Recognition of 2-aminomuconate deaminase by a minibinder

This site on 2-aminomuconate deaminase poses a problem of mixed chemistry. Its helices and loops set leucine, alanine and proline beside charged and polar groups, so a partner must cover nonpolar surface while accommodating neighbours that are costly to remove from water.

The target sequence is: MPLARQNFEELGLPAGPYTHAVRHGQTVYTSGFTAFGTPAQADSAGPQIRAVFAQLNTIAAYYGRSLKDLVKVTVFVTDMTDLPEIRSALAELYENEVPASSLVCVAALFHPQLRVEVEAIIAT

The starting design is an 81-residue minibinder: MSLFDLPEEDLKKVEDVLEELREEVGGEVEVNALLSVGGGRYYFFTARVESSRLRRIYSFDYDAVKKELEAALISERRLSQ

Here is the predicted structure of the unmutated complex.
Amino acid sequence: MPLARQNFEELGLPAGPYTHAVRHGQTVYTSGFTAFGTPAQADSAGPQIRAVFAQLNTIAAYYGRSLKDLVKVTVFVTDMTDLPEIRSALAELYENEVPASSLVCVAALFHPQLRVEVEAIIAT
Amino acid sequence: MSLFDLPEEDLKKVEDVLEELREEVGGEVEVNALLSVGGGRYYFFTARVESSRLRRIYSFDYDAVKKELEAALISERRLSQ
């Protein structure tokens, strides 16, 4: 199965060597997304992760899917004290359609204001 | 989901801002990628505002409880000149 690479102008075109989404067969793999450049960039982790999932929703919608079609997410955080706020936001985002999930703390993201980054695998 | 799923008061607020942006660019507005979260409290969408000479893309976050609409310019691109 050939790879289909797709960038989204609505998310701000990549400034580096990555593609927003790569489809292989019936599976889409996304880059990691953050609140950078969104209205939520300087906000706490809840608003930030909601803005991240809005971007993932843009990608899912392109393939005729929604956040209900998330297979797996990896959540990168910079401060574990944000965990209750992040888990509350994720519960609202997923409702009853909860993907496979890893959550890990990292030393930093590429901008000091960023509290969370998420990459996803989407079923099509 | 569409912007028309918003209550009338909230929709009016969003539409007024979109019209201002349309007038600034002198073109048309296309709204994309609507997501609603928190039982209809948080709304997210992008808007492409485009004339023959200019394309701008904005990201919008709306809190329907606080009645706060925030925007960020995602990209700006001059078209053929």
């Amino acid at each position: 199965m050939p790879l289909a690479r797709q960038n989204f102008e609505e998310l701000g075109l990549p400034a580096g060597p990555y593609t927003h989404a790569v489809r292989h067969g019936q599976t889409v793999y996304t880059s990691g997304f953050t609140a950078f450049g969104t209205p939520a960039q300087a906000d706490s982790a809840g608003p930030q992760i909601r803005a991240v999932f809005a971007q993932l929703n843009t990608i899912a919608a392109y393939y005729g899917r929604s956040l209900k079609d998330l297979v797996k997410v990896t959540v990168f955080v910079t401060d574990m004290t944000d965990l209750p706020e992040i888990r509350s936001a994720l519960a609202e985002l997923y409702e009853n359609e909860v993907p496979a999930s890893s959550l890990v703390c990292v030393a930093a993201l590429f901008h000091p204001q960023l509290r969370v980054e998420v990459e996803a695998i989407i079923a099509t | 989901m569409s912007l028309f799923d918003l209550p009338e008061e909230d929709l009016k607020k969003v539409e007024d801002v979109l019209e201002e942006l349309r007038e600034e660019v002198g073109g048309e507005v296309e709204v994309n990628a609507l997501l609603s979260v928190g039982g209809g409290r948080y709304y997210f969408f992008t808007a492409r505002v485009e004339s023959s000479r200019l394309r701008r893309i904005y990201s919008f976050d709306y809190d329907a409880v606080k009645k706060e609409l925030e925007a960020a310019l995602i990209s700006e691109r001059r078209l053929s000149q």

The structures and effects on binding described here are computed, so they are plausible estimates rather than measurements.

The binder meets the target mainly through its β-strands. Some of their side chains lie against the target helix bearing Arg50, Ala54 and Asn57, while others reach the target's Glu9 to Leu11, the loop around Pro39, or Glu92 and Leu93. Each variant is made from the running best, initially the starting design, and compared with it. All mutations are in the binder.

Ile74→Arg replaces a strand residue that rests on the target's Leu11. The sequence containing it is predicted to bind far more loosely. No reliable bound arrangement emerges, plausibly because a charged side chain makes a poor cover for leucine.

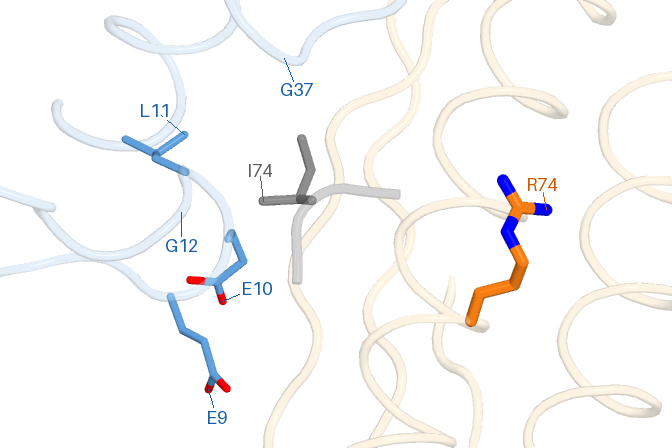
Ile74→Arg is overlaid on the earlier pose near target Glu10 and Leu11, with the old side chain gray, the new one orange and target residues blue. Here and below, any dashes link polar atoms that lie close in one sampled model; the description keeps to bonds found in a majority of the models.

Ala33→Gln lengthens a loop residue that touches the target's Thr58. The computed effect is a much looser hold. The glutamine's contacts are uncertain, but it may be too long for the space beside the threonine.

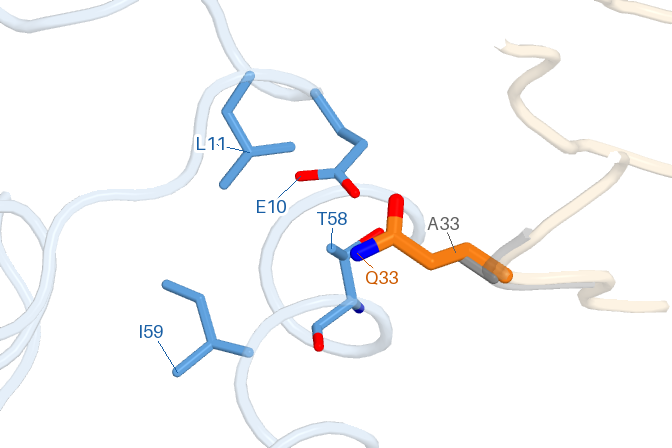
Ala33→Gln is overlaid on the earlier pose near target Thr58 and Ile59.

Gly38→Lys adds a positive side chain to a loop that only grazes the target's Glu92. In the prediction, this variant performs far worse than the running best. The complex is too uncertain to show any salt bridge, and the loop may depend on glycine's backbone freedom.

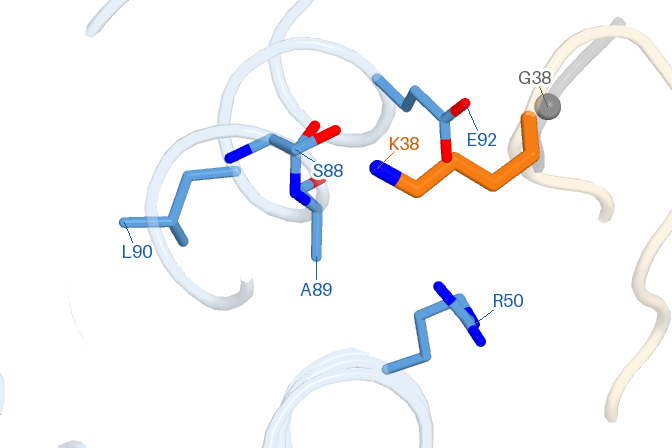
Gly38→Lys is overlaid on the earlier pose near target Arg50 and Glu92.

Leu34→Tyr alters a loop residue in marginal contact with the target's Asn57. One would expect this variant to bind much more weakly than the running best. The binder cannot be placed with confidence, and so slight an original contact does not explain the loss.

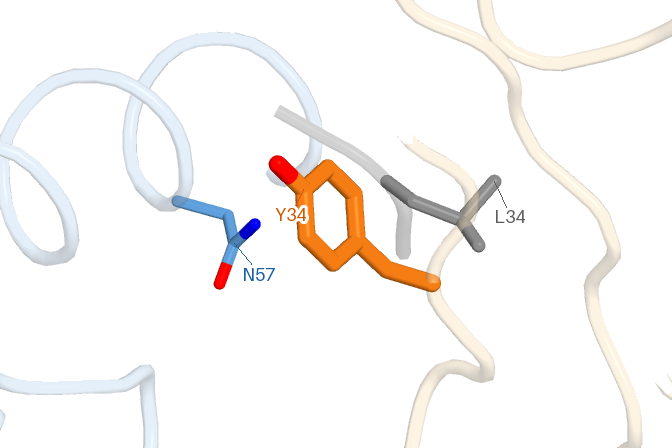
Leu34→Tyr is overlaid on the earlier pose beside target Asn57.

Asp61→Leu removes the charge from a strand residue lying against the target's Pro39. Should the binder carry it, its predicted affinity falls sharply. No dependable interface remains. Although leucine might seem a natural partner for proline, this position may need a polar or acidic group.

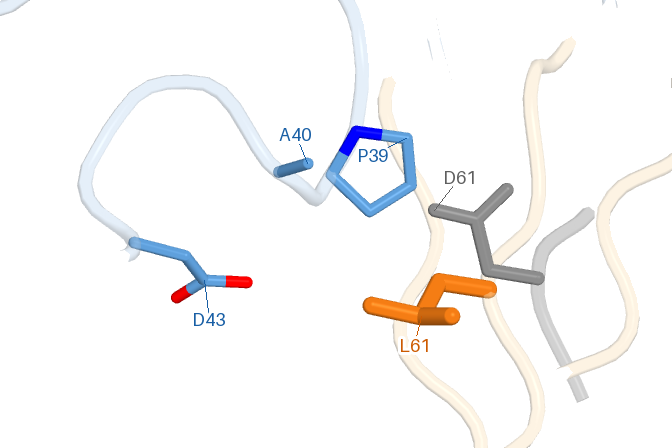
Asp61→Leu is shown with target Pro39, Ala40 and Asp43.

Consider Leu35→Phe, at a strand position nestled against the target's Ala54, Asn57 and Leu67. Relative to the running best, modelled affinity is greatly lowered. The binding geometry becomes uncertain, perhaps because a rigid ring cannot fit where the branched leucine does.

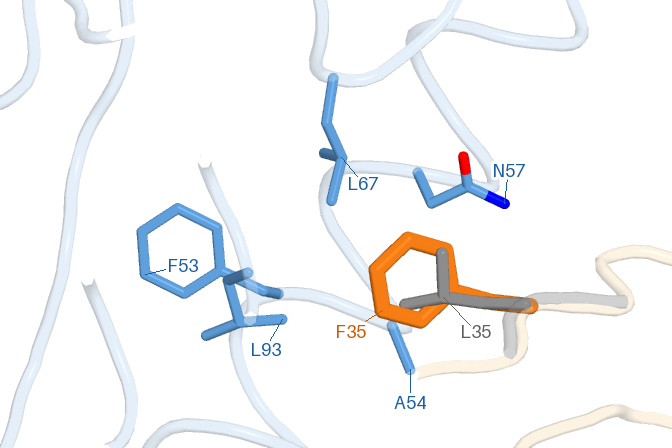
Leu35→Phe is overlaid on the earlier pose near target Ala54, Asn57 and Leu67.

Val37→Asn puts an amide where a strand valine meets the target's Glu92 and Leu93. The resulting sequence is predicted to bind far more loosely. Its contacts cannot be assigned, but asparagine probably gives up nonpolar packing, and it also favors strands less than valine does.

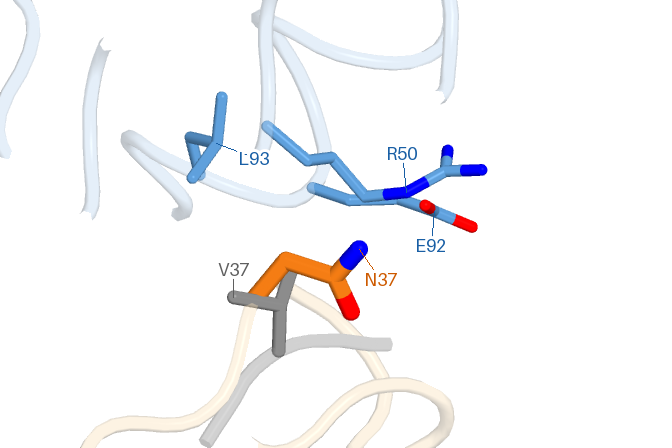
Val37→Asn is overlaid on the earlier pose near target Glu92 and Leu93.

Ala33→Leu brings a larger hydrocarbon to the loop contact with the target's Thr58. The modelled hold on the target is much looser, with no trustworthy placement of the binder. As with glutamine, crowding is a possible cause.

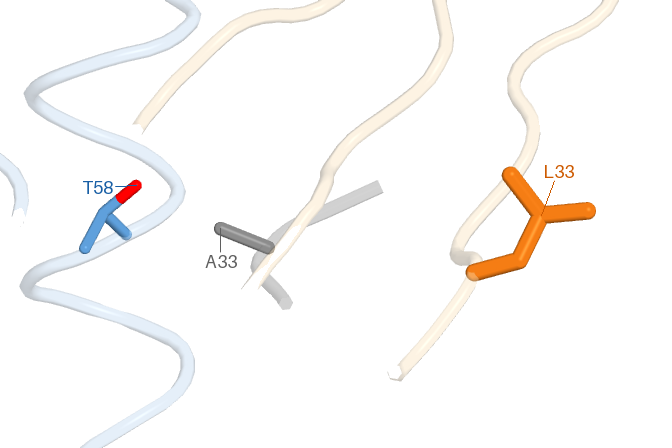
Ala33→Leu is overlaid on the earlier pose beside target Thr58.

Ile74→Phe offers the target's Leu11 an aromatic ring in place of isoleucine. This variant is computed to perform far worse than the running best. No convincing complex forms, which suggests that shape matters here as well as nonpolar character.

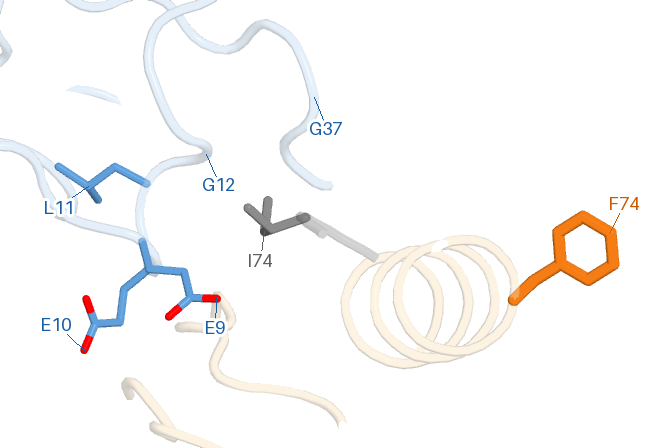
Ile74→Phe is overlaid on the earlier pose near target Leu11, Gly12 and Gly37.

Glu70→Arg reverses the charge of a strand residue that lies on the target's Pro39, close to the likewise negative Asp43. One would expect this variant to bind much more tightly than the running best. Arginine keeps the contact with Pro39, donates a hydrogen bond to its backbone and forms a salt bridge with Asp43. Turning repulsion into attraction probably accounts for much of the gain, and the mutation is carried forward.

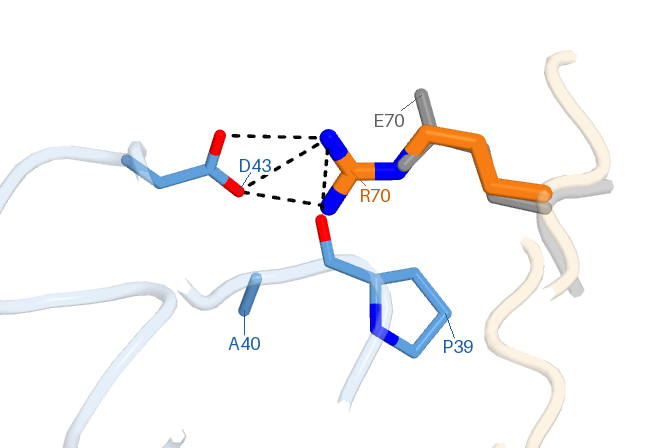
Glu70→Arg is shown with target Pro39, Ala40 and Asp43.

Ile74→Arg now appears alongside Arg70, again replacing the isoleucine that covers the target's Leu11. Should the binder carry it, its computed affinity falls steeply. The bound arrangement is once more unresolved, so the new salt bridge apparently cannot compensate.

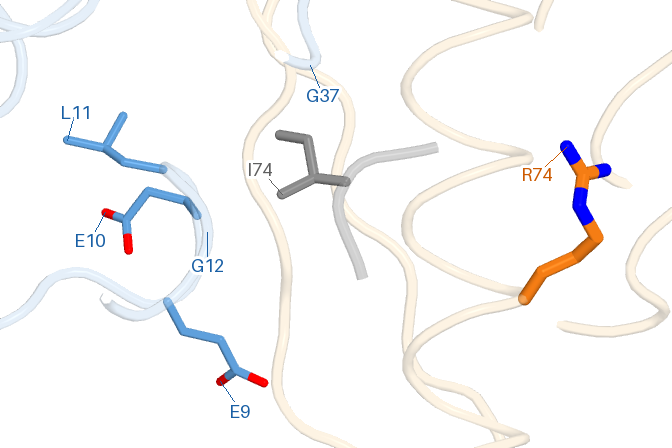
Ile74→Arg is overlaid on the earlier pose near target Glu9, Glu10 and Leu11.

Consider Asp61→Glu, which extends the acid touching the target's Pro39 by one methylene. Predicted affinity is neither appreciably raised nor lowered. Glutamate touches the same proline, consistent with charge or polarity mattering more than exact length. Asp61 stays.

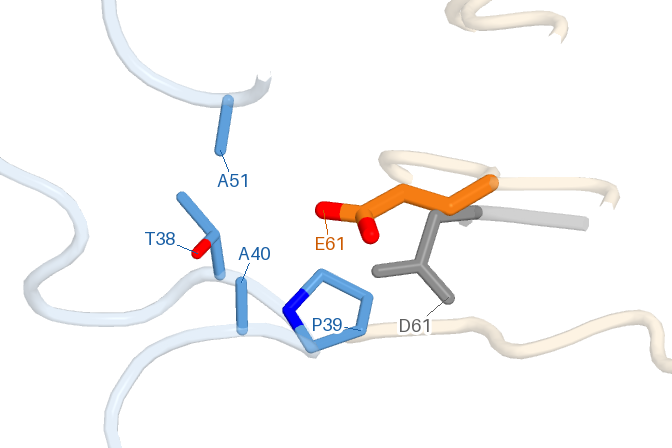
Asp61→Glu is shown with target Thr38, Pro39 and Ala40.

Ala33→Asn changes the loop alanine, which in the running best no longer makes a persistent contact with the target. The sequence containing it is predicted to bind more tightly. Asparagine settles against the target's Thr58, although a salt bridge between the binder's Arg48 and the target's Glu9 is lost. Shorter than glutamine and more polar than leucine, it may suit the threonine better than either. Those two were tried before Arg70 was present, however, so the comparison is imperfect. Asn33 joins the running best.

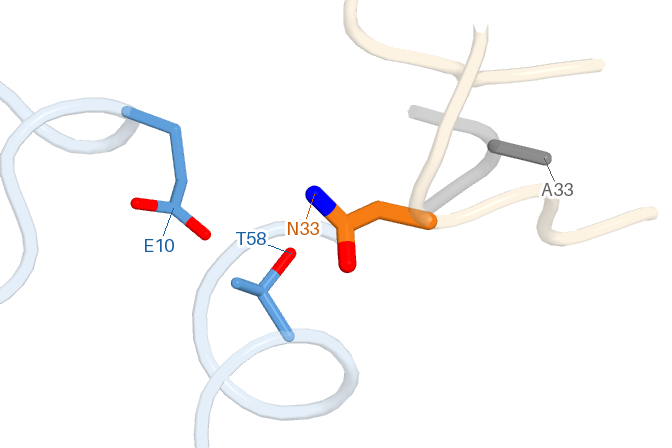
Ala33→Asn is shown with target Glu10 and Thr58.

Ile74→Arg is made with both Asn33 and Arg70 present, again at the contact with the target's Leu11. The predicted effect is a far looser hold, without a well-defined complex. The target's nearby Glu9 and Glu10 seem unable to repay the loss of isoleucine packing by attracting the arginine.

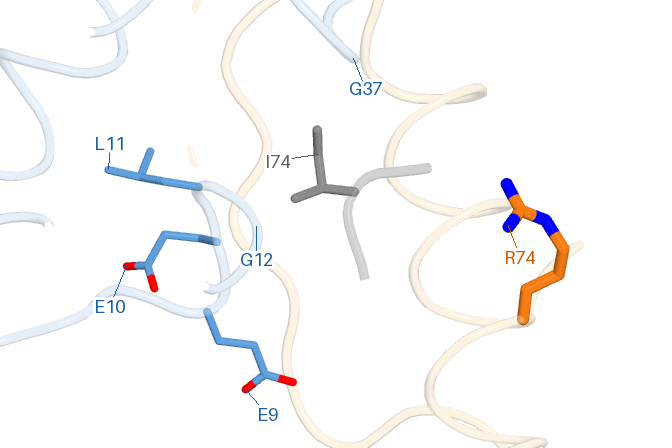
Ile74→Arg is overlaid on the earlier pose beside target Glu9 to Gly12.

Phe44→Ile removes an aromatic ring from a strand position lying on the target's Arg50 and Ala54. In the prediction, this variant performs on par with the running best. Isoleucine keeps both partners, while the binder's Val37 gains contact with target Arg50 and the binder's Leu35 loses contact with target Asn57. The ring appears dispensable, but with no clear gain Phe44 is retained.

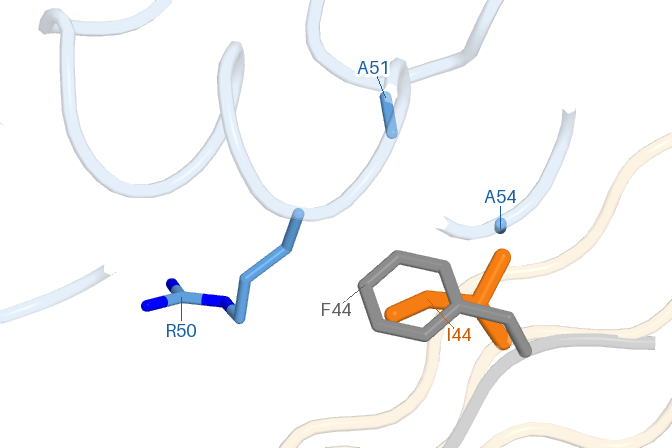
Phe44→Ile is shown with target Arg50, Ala51 and Ala54.

Lys13→Ile alters a helix residue that has no regular partner on the target. One would expect this variant to bind about as tightly as the running best. Isoleucine makes no lasting contact either, which probably explains the indifference, and the mutation is not kept.

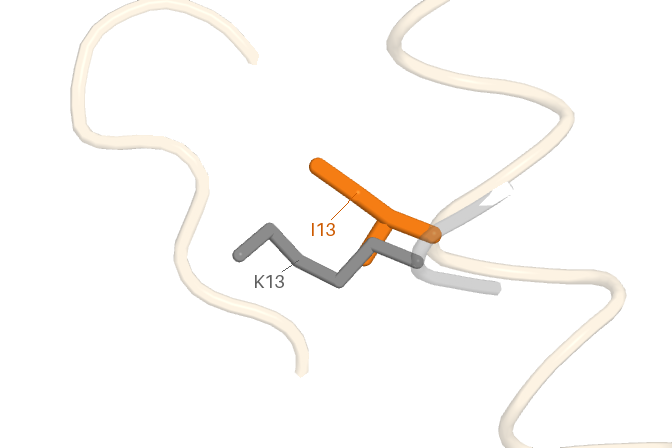
Lys13→Ile is shown with no target residue near enough to draw.

Asp61→Glu again lengthens the acid against the target's Pro39, now with Asn33 present. Should the binder carry it, its modelled affinity holds roughly steady. The proline contact persists, suggesting that either acid serves, and the running best is unchanged.

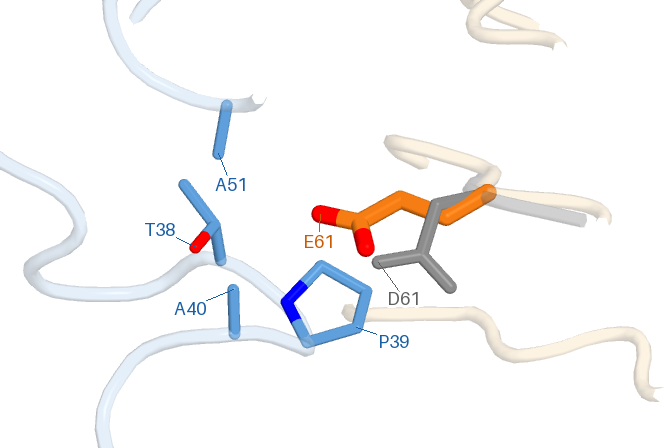
Asp61→Glu is shown with target Pro39, Ala40 and Ala51.

The best design overall carries Ala33→Asn and Glu70→Arg: MSLFDLPEEDLKKVEDVLEELREEVGGEVEVNNLLSVGGGRYYFFTARVESSRLRRIYSFDYDAVKKELRAALISERRLSQ

It is predicted to bind far better than the starting design. Its confidently modelled interface keeps most of the original packing and includes a hydrogen bond from the binder's Ser75 to the target's Glu9.

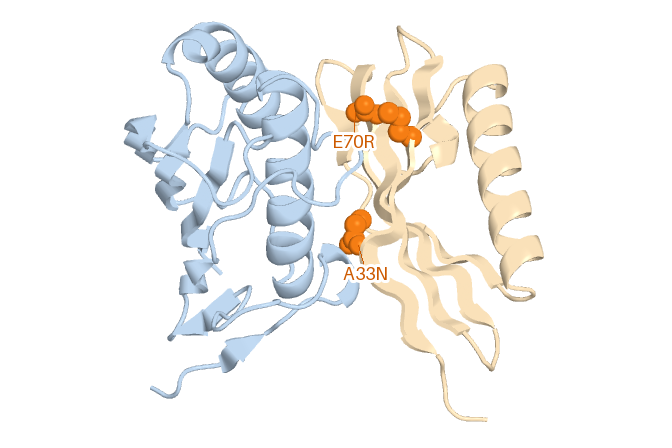
The whole final complex is shown with the target pale blue, the binder pale orange, and the changed side chains Asn33 and Arg70 as orange spheres.

The predictions favor a binder that combines closely fitted aliphatic contacts with well-placed polar groups. The clearest preference is for arginine at binder position 70, facing the target's Asp43 and the backbone of Pro39. Asparagine is favored at position 33, against target Thr58. The binder's Leu35, Val37 and Ile74 appear to carry the nonpolar fit, meeting the target's Leu67, Leu93 and Leu11 respectively. There is some latitude at binder position 44, where phenylalanine or isoleucine serves, and at position 61, which accepts either acid.

The predictions disfavor a negative charge facing target Asp43. Within the binder, they also argue against phenylalanine at 35 or 74, arginine at 74, asparagine at 37 and leucine at 61. In its loops, at least in the starting design, they disfavor glutamine or leucine at 33, tyrosine at 34 and lysine in place of Gly38.